# Recognition of a bacterial nuclease domain by a minibinder

The target is a bacterial Phage-Barnase-EndoU-ColicinE5/D-RelE like nuclease 3 domain-containing protein.

Target sequence: MENKWIFETVDYKGTPVVLSRDTWHTKAGNDKEGTHPEIRDYLEDVKTTVEAPDLVSRSTRDERSCIFYKLRIGRGVFAGKHLVVVVKYVKETTGLKGYVSTMYISRNVYSKGVQLWPEKKIQTK

Starting binder: NLMSEEELERMMKKLRREMEKILKELKSDDEEINEFEIQFDYYHYKMKKAIRRGREGDRERGRREVEEYFRRFMRFFKKMVEKKKEELKKQ

Modelled complex:
Amino acid sequence: MENKWIFETVDYKGTPVVLSRDTWHTKAGNDKEGTHPEIRDYLEDVKTTVEAPDLVSRSTRDERSCIFYKLRIGRGVFAGKHLVVVVKYVKETTGLKGYVSTMYISRNVYSKGVQLWPEKKIQTK
Amino acid sequence: NLMSEEELERMMKKLRREMEKILKELKSDDEEINEFEIQFDYYHYKMKKAIRRGREGDRERGRREVEEYFRRFMRFFKKMVEKKKEELKKQ
Repeated sequence: MENKWIFETVDYKGTPVVLSRDTWHTKAGNDKEGTHPEIRDYLEDVKTTVEAPDLVSRSTRDERSCIFYKLRIGRGVFAGKHLVVVVKYVKETTGLKGYVSTMYISRNVYSKGVQLWPEKKIQTK
Repeated sequence: NLMSEEELERMMKKLRREMEKILKELKSDDEEINEFEIQFDYYHYKMKKAIRRGREGDRERGRREVEEYFRRFMRFFKKMVEKKKEELKKQ
């Protein structure tokens, strides 16, 4: 029987996070074009990025979403590039749960929202 | 029928310049430029690999793969431009 989830894991704070088969195929593709085909060989890296990100910021486009970064993990033509994973959090009967909504390779970090991880320290300068 | 890597490089360099000009005229932001650059690099790489595989074996398959990757890239770019133009009309 086919599993609905490509993976089920927890984020860096222990919150459950899932990546659905439909989302993975829409973004990475299968036998057909995906919207972010460059991510096809990075599935394990997507999972690791959720579990142990280098940076997390709040999305400015959707207040329930967070943007996870894993820096400089690209390979081959994407050497030196970053992995971006967007997770939308929804309150469910069993508690808070994250759903991976998109993922892609990025040349830069375009963090415009509040940085959630690592936690910032207040500077008195 | 199957283009050379040199022909591909010349075509893609010219194409990149024209597409970047379009994005500049549309005032695309840094994230949109980044998405374009990643997709350009992805499809450029795939077309280059298709040429290499075709020259080492099945040239007709190589030609078809180059054409398919090029078509997918052009579809991506057209959608990007159309989306941006629609955003500008709402202002």

All structures and binding outcomes here are predictions from modeled interfaces, not measurements.

## Charged contacts around the interface

The first variant carries Arg72Gln in the binder's third helix, where arginine rests against target Glu33. It ranks worse than the starting design, which remains the running best. Glutamine finds no lasting partner, suggesting that arginine's reach or charge suits this acidic loop.

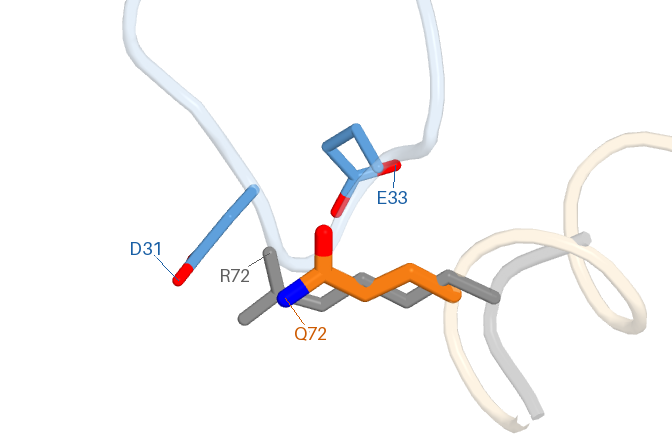
Arg72Gln near target Asp31 and Glu33, with the old side chain gray, the new one orange and target residues blue. These views use one predicted model apiece and draw its polar contacts as dashes; the description keeps to bonds found in a majority of the models.

Asp30His and Asp41Asn change the binder's second helix, where Asp30 touches target Tyr110 and Asp41 forms a salt bridge with target Arg107. Predicted affinity is much lower. His30 still meets Tyr110, but Asn41 only grazes target Phe78. Losing the charge pair may matter, though either mutation could be responsible.

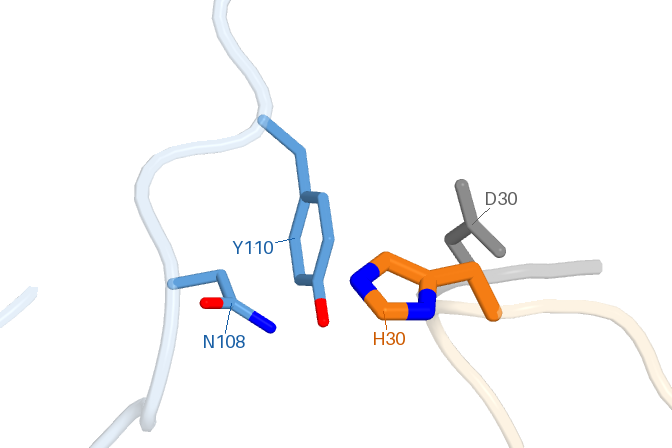
Asp30His with target Asn108 and Tyr110.

Lys27Glu, in a binder loop, and Lys90Ala, near the end of the third helix, replace residues with no stable target contact. The pair is predicted to be tolerated, with no clear gain, and is not kept. Both new residues also stay clear of the target, which probably explains the indifference.

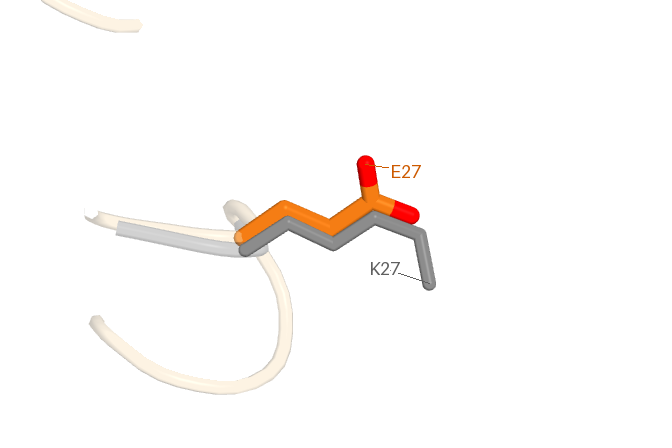
Lys27Glu, with no target residue near enough to draw.

Gln39Met and Asp41Arg replace a hydrogen bond donor to target Glu38 and the acidic partner of target Arg107. This variant ranks worse. Met39 lies against target Pro37 and Glu38, while Arg41 touches target Val77 and Phe78, hydrogen bonds to the Val77 backbone and approaches the like charge of Lys81. The new contacts apparently fail to repay the lost polar pairings.

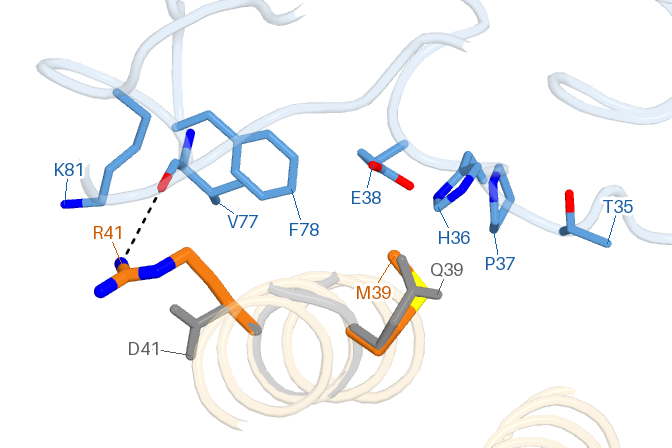
Gln39Met and Asp41Arg beside target Pro37, Glu38, Val77, Phe78 and Lys81.

## The central patch and its flanks

Arg16Ile removes a first-helix positive charge near target Arg107. Its companion, Ile38Arg, replaces a second-helix residue nestled among target Glu38, Phe78, Ile105, Ser106 and Arg107. Together they are predicted to be severely damaging, and the binder can no longer be placed reliably. A long, charged side chain plausibly fits poorly in this partly hydrophobic patch, although the pair does not isolate that effect.

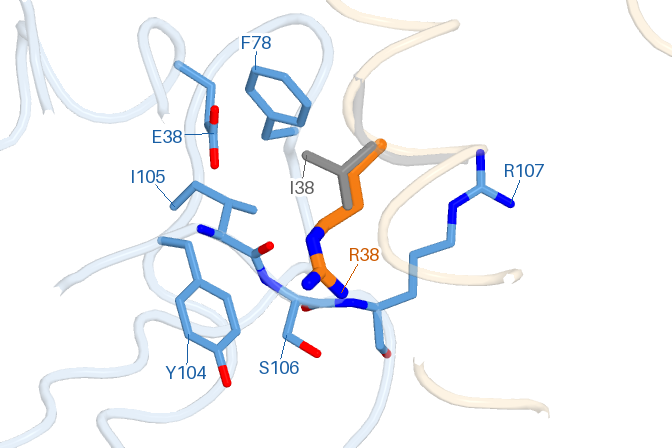
Ile38Arg, overlaid on the earlier design's pose, among target Glu38, Phe78 and Tyr104 to Arg107.

Glu37Arg and Arg75Lys alter binder residues that form salt bridges with target Arg107 and Glu33, respectively. The variant ranks far worse. Arg37 now sets a positive charge against Arg107, Lys75 loses hold of Glu33, and binder Asn34 rearranges its hydrogen bonds. Repulsion at position 37 is a likely contributor.

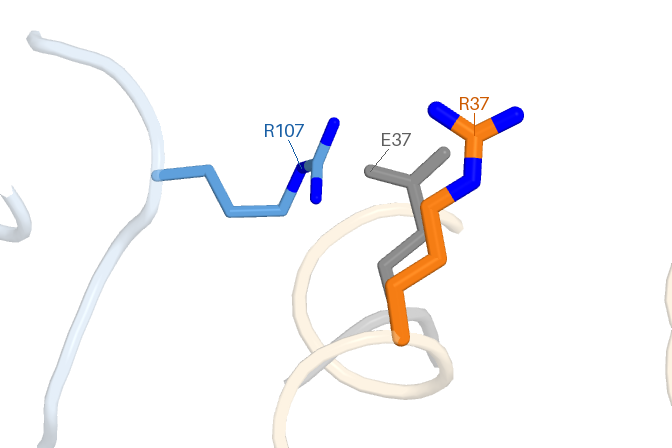
Glu37Arg beside target Arg107.

Arg72Ile puts a branched hydrocarbon in place of the arginine touching target Glu33. The change is expected to hurt. Ile72 meets target Lys32 instead, and binder Tyr43 gains a hydrogen bond to the target Asp31 backbone, but binder Asn34 loses its bond to Ser106 and Ile38 its contact with Arg107. As with glutamine, giving up Glu33 seems costly.

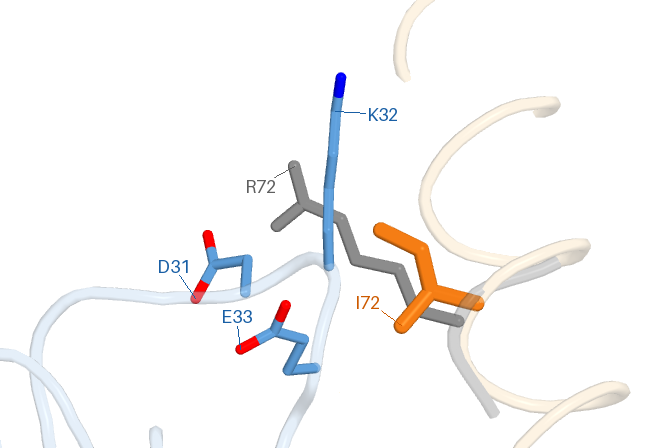
Arg72Ile near target Asp31, Lys32 and Glu33.

Asp30His now appears alone, at the binder position bordering target Tyr110. Predicted affinity is lower. Histidine preserves that contact, and binder Asn34 gains one with target Arg107, so the contacts do not explain the decline. The steeper fall of the earlier pair suggests that Asn41 added its own penalty.

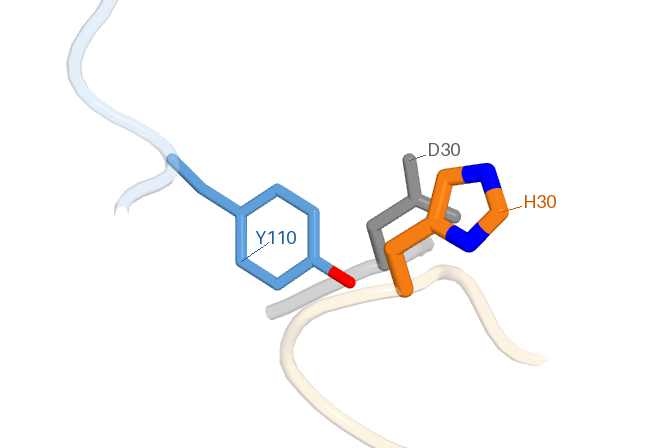
Asp30His beside target Tyr110.

Glu37Gln neutralizes a salt-bridge partner of target Arg107, while Arg72Ile again replaces the arginine at target Glu33. The combination ranks worse. Gln37 touches Arg107 without pairing charges, and Ile72 shifts to target Lys32. A new salt bridge between binder Lys46 and target Asp31 evidently does not compensate. Since Ile72 is unfavorable alone, glutamine's share is uncertain.

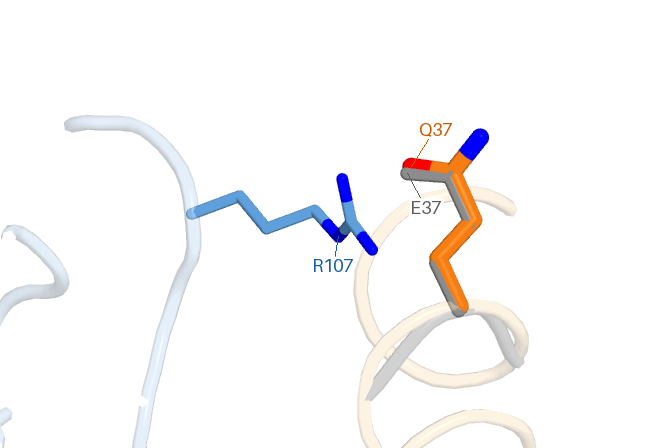
Glu37Gln beside target Arg107.

Ile38Asn makes the binder's central hydrophobic residue polar, and Tyr45Phe removes the hydroxyl from a ring touching target Val77. The pair is expected to hurt badly. No dependable binding arrangement emerges. Losing hydrophobic contact with target Phe78 and Ile105 is the likelier cause, but Phe45 cannot be excluded.

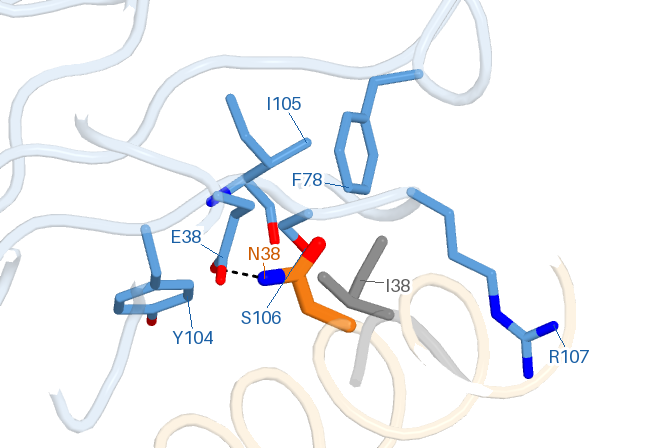
Ile38Asn among target Glu38, Phe78 and Tyr104 to Arg107.

## The second helix along the target's strand and loops

Arg17Lys changes a first-helix residue without a steady partner. Alongside it, Asn34Asp replaces an amide that touches target Tyr110 and hydrogen bonds to Ser106 and the Arg107 backbone. This variant is predicted to be advantageous and becomes the running best, carrying both mutations forward.

Asp34 retains those interactions and adds hydrogen bonds to target Tyr110 and the Asn108 backbone, while binder Asp30 bonds to Tyr110 through its own backbone. Lys17 stays out of contact. The gain probably comes from the carboxylate, a good acceptor for clustered hydrogen bond donors, although it is not tested alone.

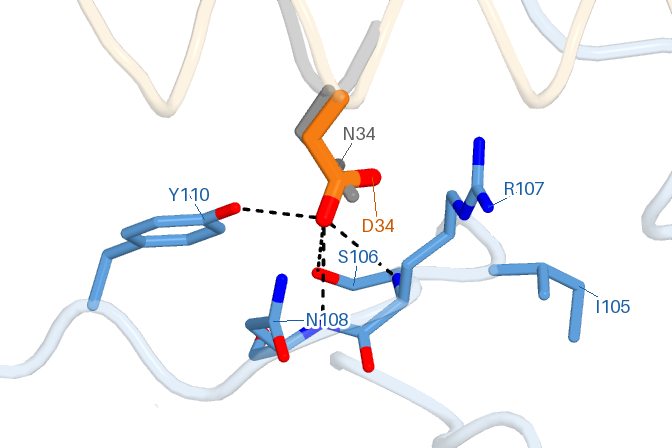
Asn34Asp beside target Ile105 to Asn108 and Tyr110.

Glu35Tyr replaces a binder glutamate that only brushes target His36. Predicted affinity is higher, and this variant takes over as the running best. Tyrosine lies against His36 and hydrogen bonds to the target Thr35 backbone. Its broad ring and polar tip appear to engage a loop that glutamate left largely unused.

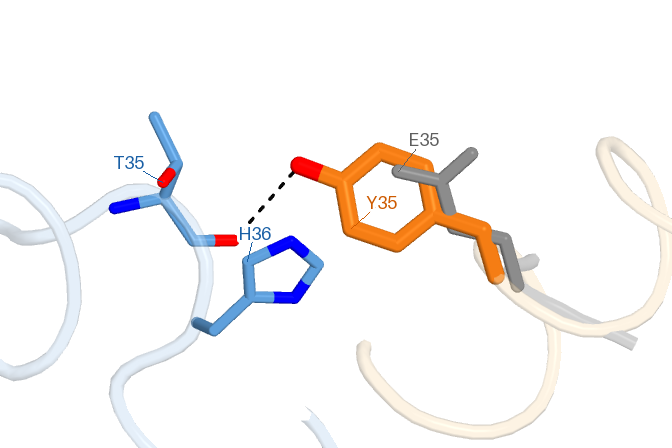
Glu35Tyr beside target Thr35 and His36.

Ile38Arg is next made alone, replacing the binder's contact with target Phe78, Ile105 and their neighbors. It ranks far worse. Again the model finds no convincing placement, so this mutation suffices to disrupt the predicted complex. Together with the asparagine variant, it suggests a need for a compact, nonpolar side chain here.

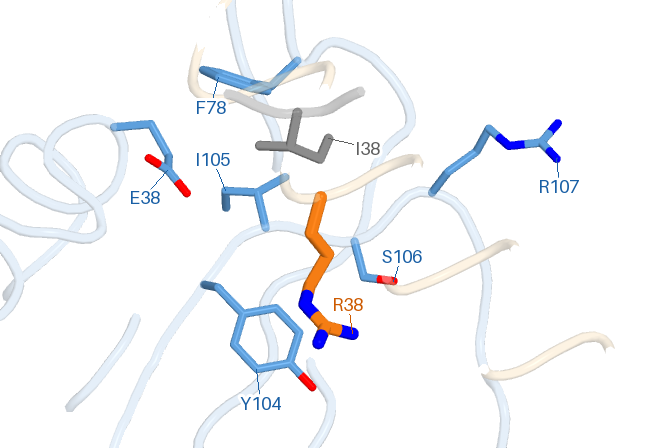
Ile38Arg among target Glu38, Phe78 and Tyr104 to Arg107.

Gln39Phe replaces the binder's hydrogen bond donor to target Glu38, and Asp41Glu lengthens an aspartate that, in the running best, only skims target Val77 and Phe78. Predicted affinity drops sharply. Phe39 has no persistent contact, while Glu41 forms a salt bridge with target Lys81. As in the methionine variant, the lost bond to Glu38 may matter, but both variants also change position 41.

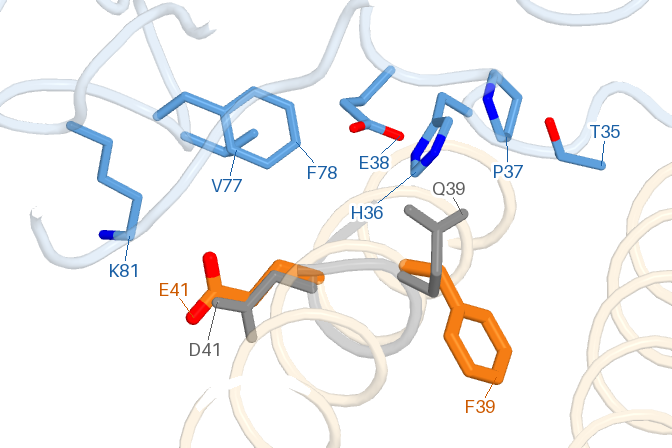
Gln39Phe and Asp41Glu near target Pro37, Glu38, Val77, Phe78 and Lys81.

Glu31Ser shortens a binder residue that pairs with target Arg61 and touches Tyr110, while Asp34Leu replaces the carboxylate bonded to target Ser106, Arg107, Asn108 and Tyr110. The pair is predicted to be highly damaging. The binder's position becomes uncertain, plausibly because serine cannot form the salt bridge and leucine's side chain cannot accept hydrogen bonds.

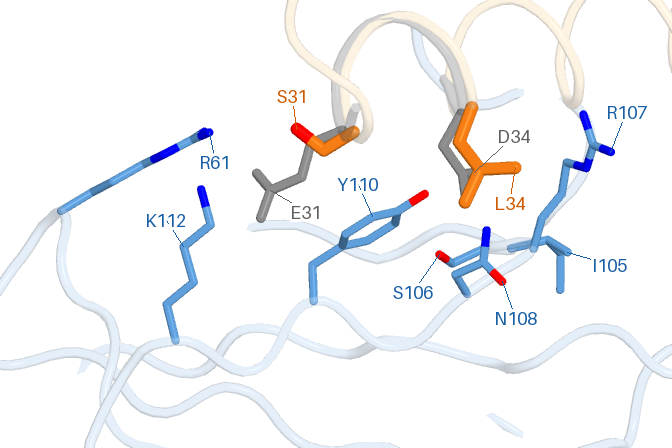
Glu31Ser and Asp34Leu, overlaid on the earlier design's pose, near target Arg61, Ser106, Arg107, Asn108 and Tyr110.

## The third helix at the acidic loop

Arg75Lys, this time alone, exchanges the binder's salt-bridge partner for target Glu33. It is predicted to be tolerated, leaving the ranking essentially level and the running best unchanged. Lysine keeps the bridge here, and binder Arg72 gains a hydrogen bond to the target Asp31 backbone. Either positive residue seems adequate, which points toward Glu37Arg as the main liability in the earlier pair, though the backgrounds differ.

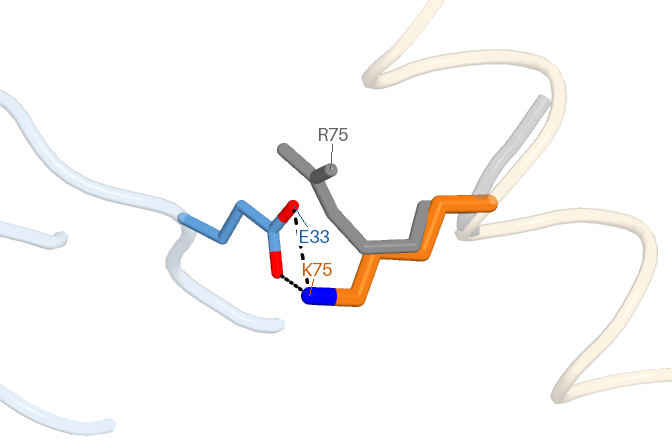
Arg75Lys beside target Glu33.

## The interface as a whole

The best design overall carries Arg17Lys, Asn34Asp and Glu35Tyr. It ranks far better than the start, and its interface is predicted with confidence.

Final binder: NLMSEEELERMMKKLRKEMEKILKELKSDDEEIDYFEIQFDYYHYKMKKAIRRGREGDRERGRREVEEYFRRFMRFFKKMVEKKKEELKKQ

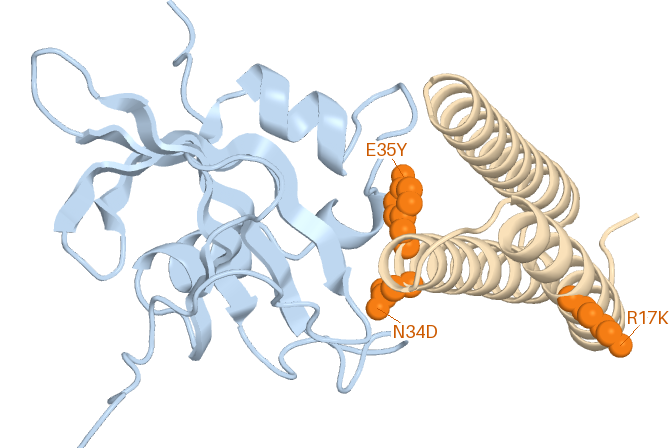
The final complex, with the target pale blue, the binder pale orange and side chains that differ from the start as orange spheres.

The predictions favor a second helix with a hydrophobic anchor amid well-matched polar groups. Binder Ile38 sits against target Phe78 and Ile105, Asp34 accepts hydrogen bonds from the Ser106 to Tyr110 stretch, and Tyr35 engages Thr35 and His36. Binder Tyr42, Tyr43 and Tyr45 add ring contacts around target Pro37 and Val77, though their individual value is not established.

Around this center, the favored design offers Glu31 to target Arg61, Glu37 to Arg107 and Gln39 to Glu38, and retains aspartate at positions 30 and 41. Much of that evidence comes from paired mutations. The target's Glu33 appears to prefer positive partners on the third helix: arginine at 72, and arginine or lysine at 75.

The predictions argue against charged or polar replacements for binder Ile38, histidine at 30, neutral residues at 72, a positive charge at 37, and trading the polar groups at 34 and 39 for hydrophobic bulk.